Researcher: The target is a DUF4440 domain-containing protein from Actinomycetes.

Target sequence: MTGASAPPVVEYSPPTEEDLAAIRQIVADTESAYNTNDAELMTKHFARNATVVNAMGVTLSGVDAIVEATRQGLAGFLRDEHVRYDLLDVLFVRPDVALAYKGARATDAEGNLLDAEHVMKVLYVVVKEDGRWWTVARHHTLVR

Starting minibinder sequence: MSLEEMIKKGYPPEEILEYVRKDAQVIVEIYGEEQKELLEKALKLFEFFVKNATEENLKKAAKIWRDLVPGFGGP

A model of the two together, with the target as the first chain:
């Protein structure tokens, strides 16, 4: 292309049902792990060089830093917290690269919602490598 | 026992503050000393609401804590 044009719609469609199920499972595993304080499950899907930016604006670089902060947080200041996650949308920008959008609400220990609206929105950047989807970035935004 | 449960059960305000202060110490341990200024500001706001410790004020304090130190958004 040698000329200027309007911005494109960037979209790869259709993804396989297996790809969508795998991405849904990444989000479901993070919910289950949060609610059971399971740091191994919470971090199961990170690539070795993944990054997390948390809602405090702290960057964790690499899976080892992410695992350590997750283990300490789930055992510490998150020990009594419970969540409900909703996968709001998935945009495939390539057959093997997707953006997953998650909303979060707090619940009590019985699963009753404490928030009517999503109070945190989270972007996952996920990449398929050798038949498996990996999280390479996770970024949190507090919703005011 | 969560902060919300302590509030619902009418725990004394000084016990609720100690719970929050302990969590603040853990957050500094995990994320570093540079977080102390944010946490001190959050604790001052929490203490302001706790000085008139109605259930409504304690709920406001807990929301401010969650929004300023959003461990809820978590890992």
């Amino acid at each position: 292309m040698t000329g200027a044009s309007a911005p494109p719609v960037v979209e790869y469609s259709p993804p396989t049902e297996e790809d969508l199920a795998a991405i849904r499972q990444i989000v479901a595993d993070t919910e289950s792990a949060y609610n059971t304080n399971d740091a191994e499950l919470m971090t199961k899907h990170f690539a070795r060089n993944a990054t997390v930016v948390n809602a405090m604006g702290v960057t964790l670089s690499g899976v080892d830093a992410i695992v350590e902060a997750t283990r300490q947080g789930l055992a510490g200041f998150l020990r009594d917290e419970h969540v409900r996650y909703d996968l709001l949308d998935v945009l495939f920008v390539r057959p093997d690269v997707a953006l997953a959008y998650k909303g979060a609400r707090a619940t009590d220990a019985e699963g009753n919602l404490l928030d009517a609206e999503h109070v945190m929105k989270v972007l996952y950047v996920v990449v398929k490598e050798d038949g498996r989807w990996w999280t390479v970035a996770r970024h949190h935004t507090l919703v005011r | 026992m969560s902060l919300e449960e302590m509030i619902k059960k009418g725990y004394p305000p000084e016990e609720i503050l100690e719970y929050v202060r302990k969590d603040a110490q853990v957050i500094v341990e995990i994320y570093g000393e540079e977080q102390k200024e944010l946490l001190e500001k959050a604790l001052k706001l929490f203490e302001f609401f706790v000085k008139n410790a109605t259930e409504e004020n304690l709920k406001k304090a807990a929301k401010i804590w969650r929004d300023l130190v959003p461990g809820f958004g978590g890992p």

All structures and binding effects here are computed, not measured.

Is binding impaired by changing the binder's glutamate 4 to lysine?

Modeller: No, it's predicted to be preserved. Glu4 in the first helix only grazes the target's Leu114. Lysine packs against it and forms a salt bridge with the target's Asp115, and the pose shifts. These additions bring no clear gain, so the starting sequence remains the best design so far.

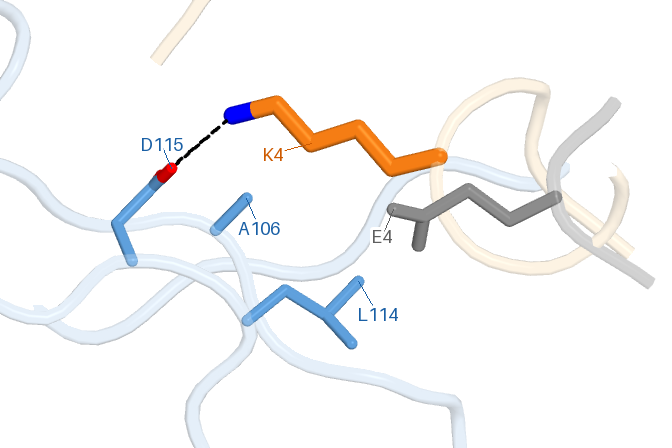
Glutamate 4 to lysine near the target's Leu114 and Asp115, with the old side chain gray, the new one orange and target residues blue. Only one of the repeated predictions is pictured each time, with dashes for its possible hydrogen bonds; the description keeps to bonds found in a majority of the models.

Researcher: How would you classify aspartate 23 to glutamate, glutamine 35 to glutamate and proline 75 to asparagine together: enhancing, neutral or detrimental?

Modeller: Strongly detrimental, with no reliable pose predicted. Originally, Asp23 packs on the target's Phe77 and pairs with its Arg79, Gln35 lies against its Met56, and Pro75 skims its Tyr34. No single substitution can be blamed.

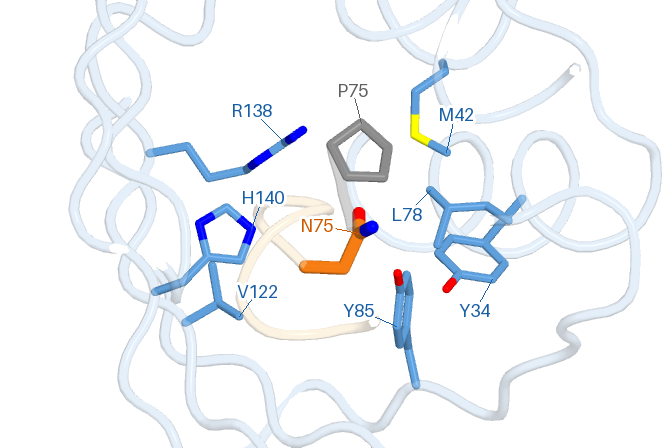
Proline 75 to asparagine, overlaid on the earlier pose, near the target's Tyr34, Leu78 and Tyr85.

Researcher: How would serine 2 to valine, phenylalanine 72 to arginine and proline 75 to histidine change the interaction?

Modeller: They would greatly weaken it, according to the prediction, which finds no dependable pose. All three original residues make only glancing contact: Ser2 with the target's Asp80, Phe72 with its Tyr34 and Leu78, and Pro75 with its Tyr34. Such light contacts don't explain the loss.

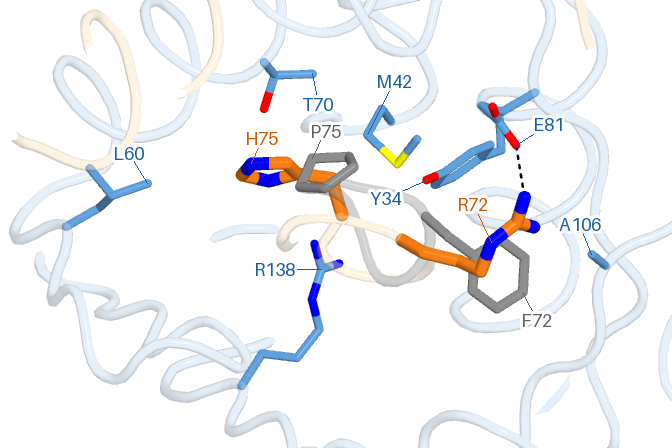
Proline 75 to histidine and phenylalanine 72 to arginine, with the target's Tyr34, Met42 and Glu81.

Researcher: Is binding impaired by glutamate 4 to aspartate?

Modeller: No, the prediction is about the same. The shorter acid brushes the target's Leu114 just as glutamate does. With lysine also tolerated, this position seems indifferent to charge.

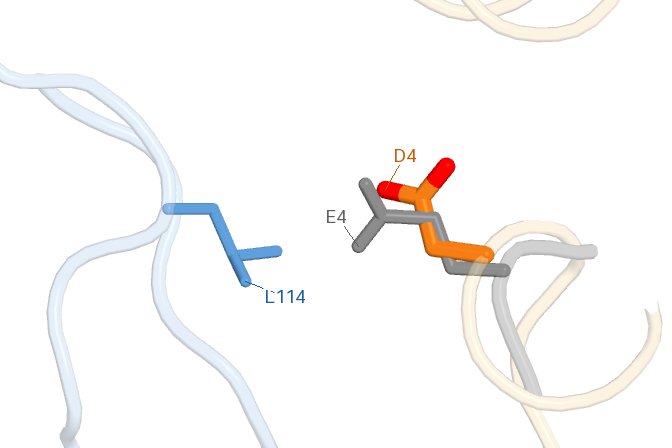
Glutamate 4 to aspartate beside the target's Leu114.

Researcher: How do you classify isoleucine 30 to alanine, tyrosine 31 to histidine and glycine 73 to threonine?

Modeller: As severely detrimental in the model, which can't place the binder with confidence. Ile30 in the second helix rests on the target's Ala69, Gln72 and Phe77. Tyr31 covers its Met56, Val58 and Phe77 and hydrogen bonds to its Asn54, while Gly73 makes little contact. Shrinking two neighbouring side chains plausibly removes important packing, though the three effects can't be separated.

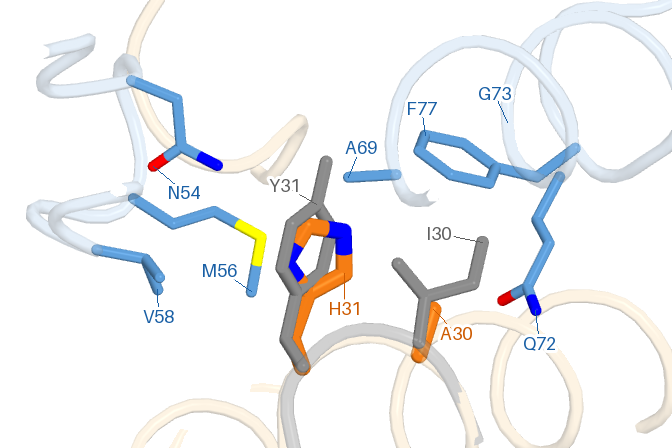
Tyrosine 31 to histidine and isoleucine 30 to alanine, overlaid on the earlier pose, with the target's Asn54, Met56 and Phe77.

Researcher: What would tyrosine 19 to aspartate, aspartate 23 to leucine and arginine 66 to glutamate do?

Modeller: They would sharply weaken predicted binding, leaving no trustworthy pose. Tyr19 hydrogen bonds to the target's Asp80, and Asp23 and Arg66 form salt bridges with its Arg79 and Asp115. The design removes one charge partner and puts acids where they could face acids, which together may account for the loss.

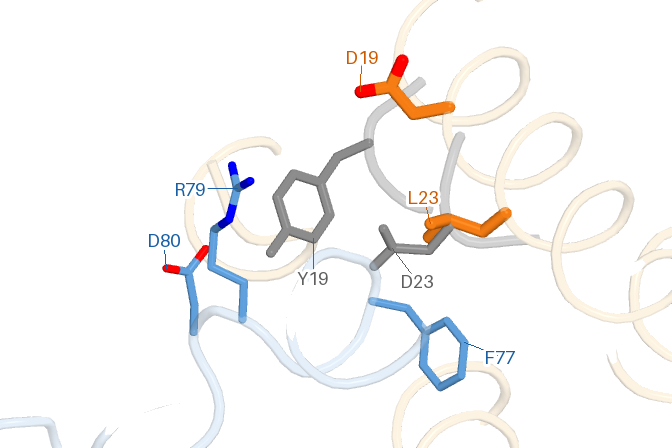
Aspartate 23 to leucine and tyrosine 19 to aspartate, with the target's Phe77, Arg79 and Asp80.

Researcher: Does aspartate 67 to leucine impair binding?

Modeller: No, computed binding holds steady. Asp67 in the fourth helix just reaches the target's Leu142, and leucine only skims that residue and Arg144. It probably buries too little surface to help, so the starting design stays.

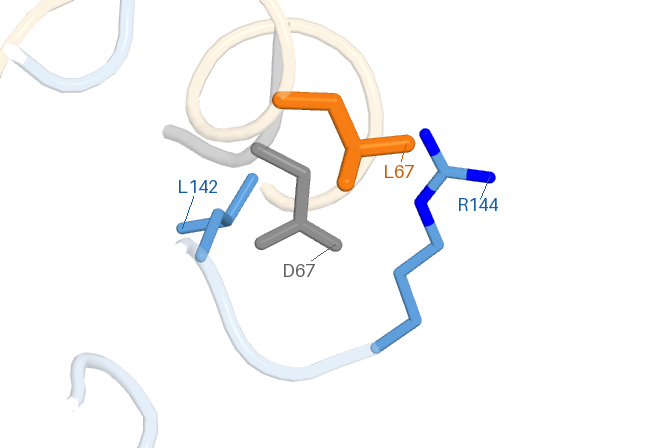
Aspartate 67 to leucine near the target's Leu142 and Arg144.

Researcher: Is glutamine 35 to glutamate on its own enhancing, neutral or detrimental?

Modeller: Detrimental, by prediction. Gln35 in the third helix packs on the target's Met56, whereas glutamate loses that contact and merely brushes its Val58. The two are similar in size, so the likely problem is a charge beside a nonpolar patch.

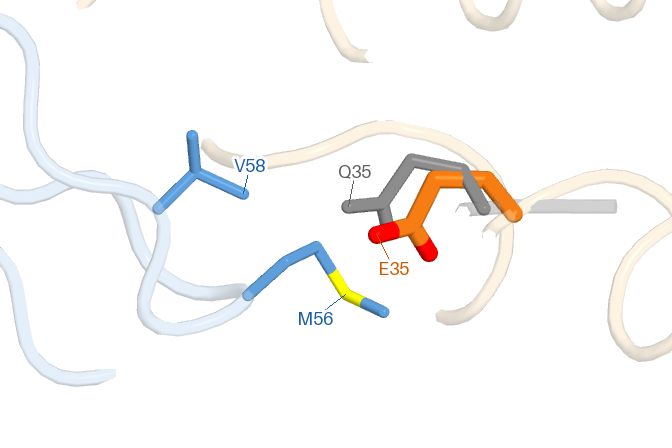
Glutamine 35 to glutamate by the target's Met56 and Val58.

Researcher: How would isoleucine 27 to threonine change the interaction?

Modeller: It would weaken it drastically, with no credible pose predicted. Ile27 in the second helix packs against the target's Met56 and Phe77. Threonine is also branched, but smaller and polar, which suggests that this spot needs hydrophobic bulk.

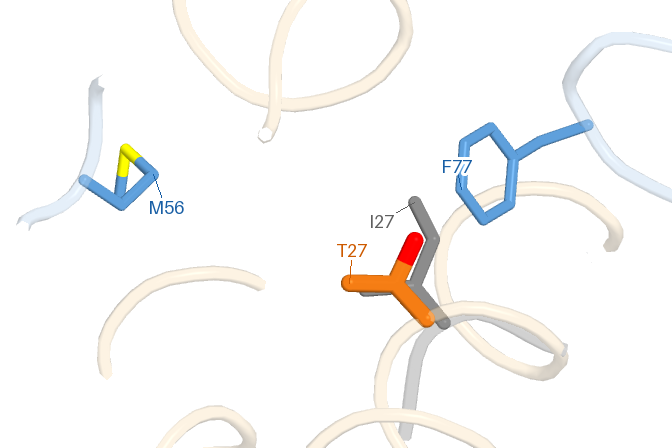
Isoleucine 27 to threonine with the target's Met56 and Phe77.

Researcher: Is binding impaired by leucine 38 to valine?

Modeller: No, it's expected to be preserved. Leu38 in the third helix hardly reaches the target's Met56, and valine makes no lasting contact. There is apparently little to lose here.

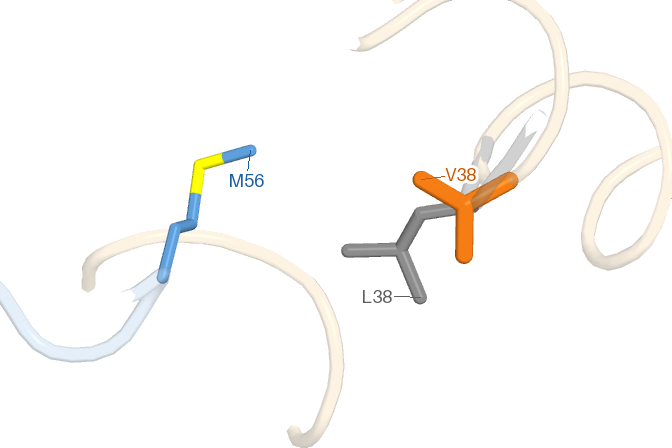
Leucine 38 to valine near the target's Met56.

Researcher: How would you classify glutamate 34 to tyrosine, aspartate 67 to glutamate and glycine 74 to methionine?

Modeller: Detrimental in the prediction. Position 34 goes from no stable contact to packing on the target's Val58, and position 67 still grazes its Leu142. Met74 packs on its Met56 and Phe77, where glycine only brushed Tyr34, Leu78 and His140. The added packing doesn't explain the decline, and the starting design is kept.

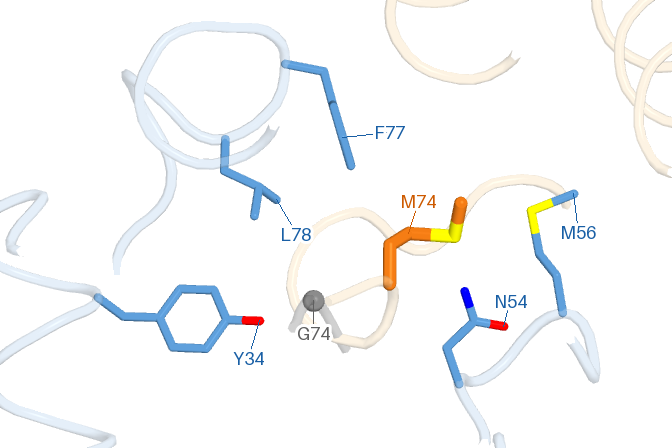
Glycine 74 to methionine with the target's Tyr34, Met56 and Phe77.

Researcher: How would valine 26 to asparagine affect the interaction?

Modeller: It's predicted to strengthen it. Val26 in the second helix only skims the target's Gly76 and Phe77. Asparagine packs on both and hydrogen bonds to the backbone of Phe77. A loop can leave backbone groups exposed, and an amide can pair with them as valine's side chain cannot, which probably explains the gain. This becomes the best design so far, and Asn26 carries forward.

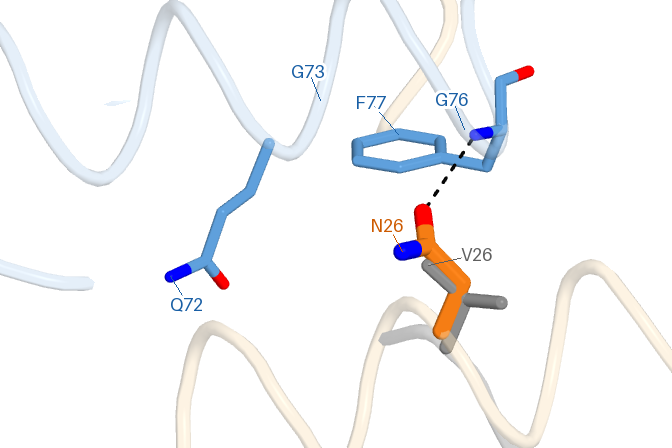
Valine 26 to asparagine beside the target's Gly76 and Phe77.

Researcher: Is binding impaired by arginine 66 to glutamate alone?

Modeller: Yes, in the model it is. Arg66 in the fourth helix forms a salt bridge with the target's Asp115, while glutamate finds no steady partner, consistent with repulsion between acids. The pose also shifts, and the binder's Tyr31 loses its hydrogen bond to the target's Asn54. Arginine stays.

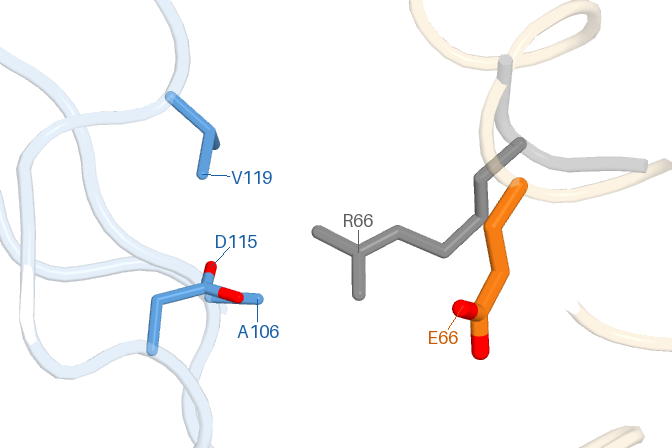
Arginine 66 to glutamate near the target's Asp115 and Val119.

Researcher: Is proline 75 to valine enhancing, neutral or detrimental?

Modeller: Neutral, as computed. In the best design so far, this terminal proline packs on the target's Thr70 and Leu78, and its backbone hydrogen bonds to the target's Arg138. Valine only grazes the target's His140. The pose shifts, and new contacts, including the binder's Val69 on the target's Phe77, may offset the losses. Proline is retained.

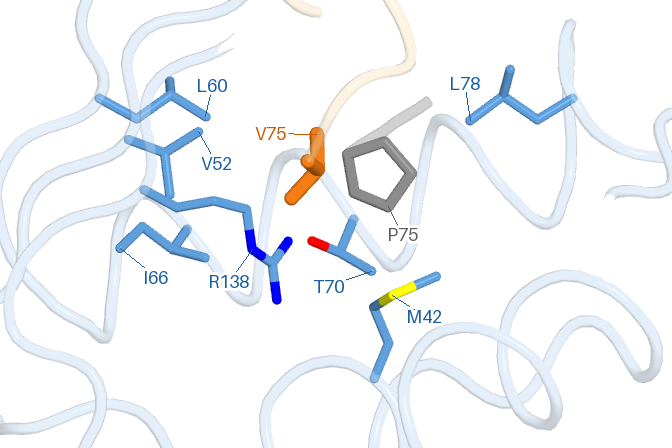
Proline 75 to valine with the target's Thr70, Leu78 and Arg138.

Researcher: What would tyrosine 31 to histidine do by itself?

Modeller: It would weaken the modelled interaction. Tyr31 spans the target's Met56, Val58, Leu60 and Phe77 and hydrogen bonds to its Asn54. Histidine keeps only Val58, in a shifted pose. The smaller, more polar ring probably covers this hydrophobic surface less well, so tyrosine stays.

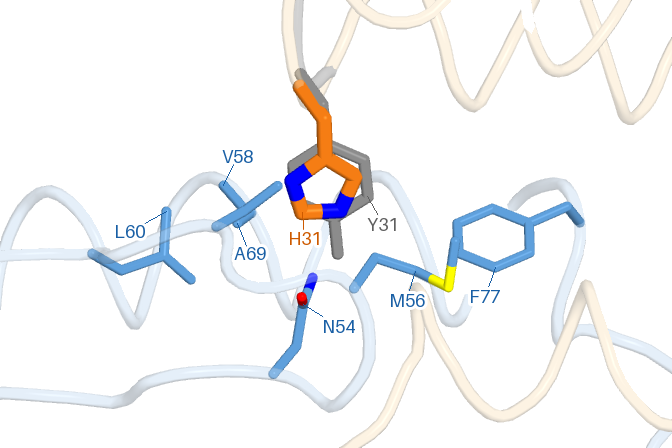
Tyrosine 31 to histidine with the target's Asn54, Met56, Val58 and Phe77.

Researcher: Does serine 2 to threonine impair binding?

Modeller: No, predicted binding is preserved. Both residues pack on the target's Asp80 from the binder's opening loop. The extra methyl seems to add little, and the best design so far stands.

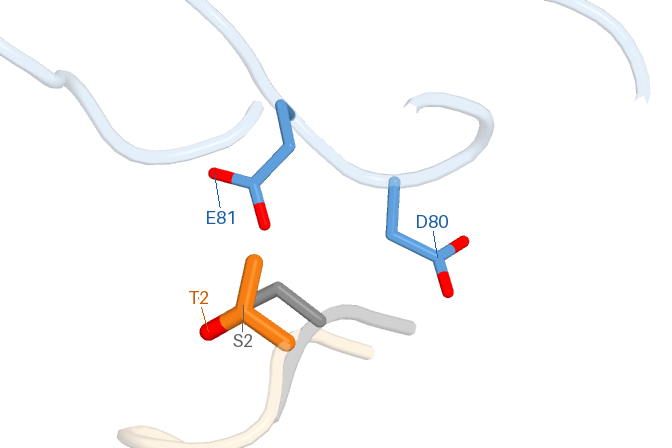
Serine 2 to threonine near the target's Asp80 and Glu81.

Researcher: How do you classify serine 2 to asparagine, lysine 8 to arginine and proline 70 to phenylalanine?

Modeller: As strongly enhancing in the prediction. Asn2 keeps serine's packing on the target's Asp80 and adds a hydrogen bond to its Glu81. Position 8 has no steady contact either way. Pro70 in the fourth helix lies on the target's Ala55, Met56 and Leu142, whereas Phe70 packs on its Glu81, Ala106 and Val119.

The pose shifts: the backbone of the binder's Gly71 bonds to the target's Ala55, while Ile27 leaves the target's Met56 and Tyr31 loses its bond to Asn54. Similar shifts occur in designs that don't improve, so the new ring or hydrogen bond may be what matters, but no substitution is isolated. All three carry forward in the new best design so far.

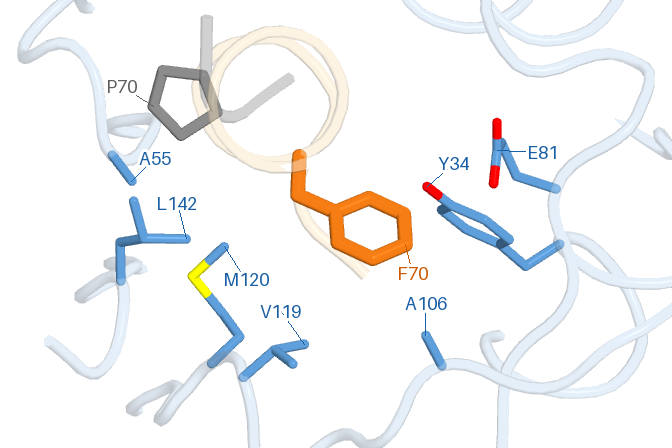
Proline 70 to phenylalanine with the target's Ala55, Glu81, Ala106 and Val119.

Researcher: How would methionine 1 to leucine, tyrosine 19 to phenylalanine and leucine 68 to methionine change the interaction?

Modeller: They likely wouldn't change it, going by the prediction. Position 1 brushes the target's Asp80 either way. Phe19 lacks tyrosine's hydroxyl, loses the hydrogen bond to Asp80 and only grazes the target's Arg79, and the binder's Asn2 loses its contacts too. Met68 packs on the target's Met56, which leucine only skims, and may compensate. None carries forward.

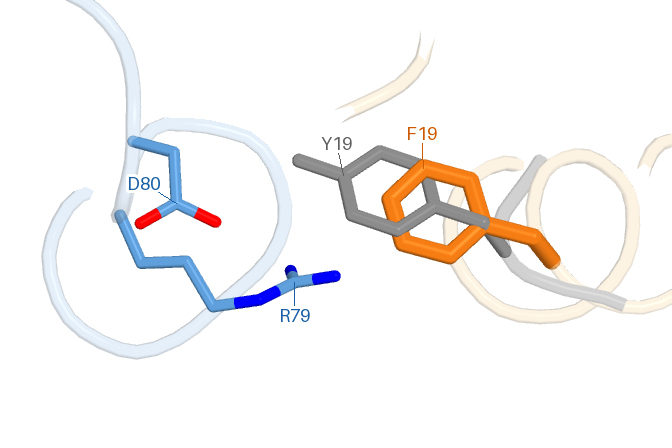
Tyrosine 19 to phenylalanine beside the target's Arg79 and Asp80.

Researcher: Which design is best overall, and what does this target want?

Modeller: The best has Asn2, Arg8, Asn26 and Phe70, and is predicted to bind far better than the start.

Final sequence: MNLEEMIRKGYPPEEILEYVRKDAQNIVEIYGEEQKELLEKALKLFEFFVKNATEENLKKAAKIWRDLVFGFGGP

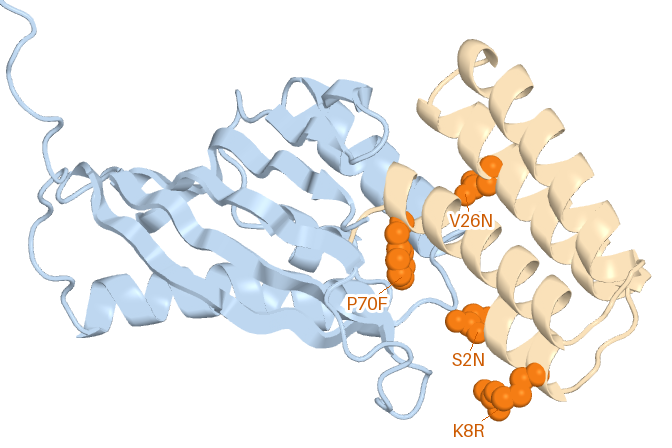
The final complex, with the target pale blue, the binder pale orange and side chains that differ from the start as orange spheres.

The predictions favor hydrophobic packing around the target's Phe77, supplied by the binder's Ile27, Ile30 and Tyr31, with Asn26 bonding to the backbone there. They favor complementary charges nearby: Arg66 for the target's Asp115 and, less directly tested, Asp23 for its Arg79. Phe70 against the target's Ala106 and Val119 and Asn2 beside its Glu81 are supported only as part of a group. In the final model, binder residues 71 to 73 add backbone hydrogen bonds, and Pro75 nestles among the target's Tyr34, Val83 and Tyr85.

Positions 4, 38 and 67 tolerate the single substitutions tried. The predictions disfavor smaller, more polar side chains at 27 and 31 and glutamate at 35 or 66, and extra contacts alone don't reliably improve a design.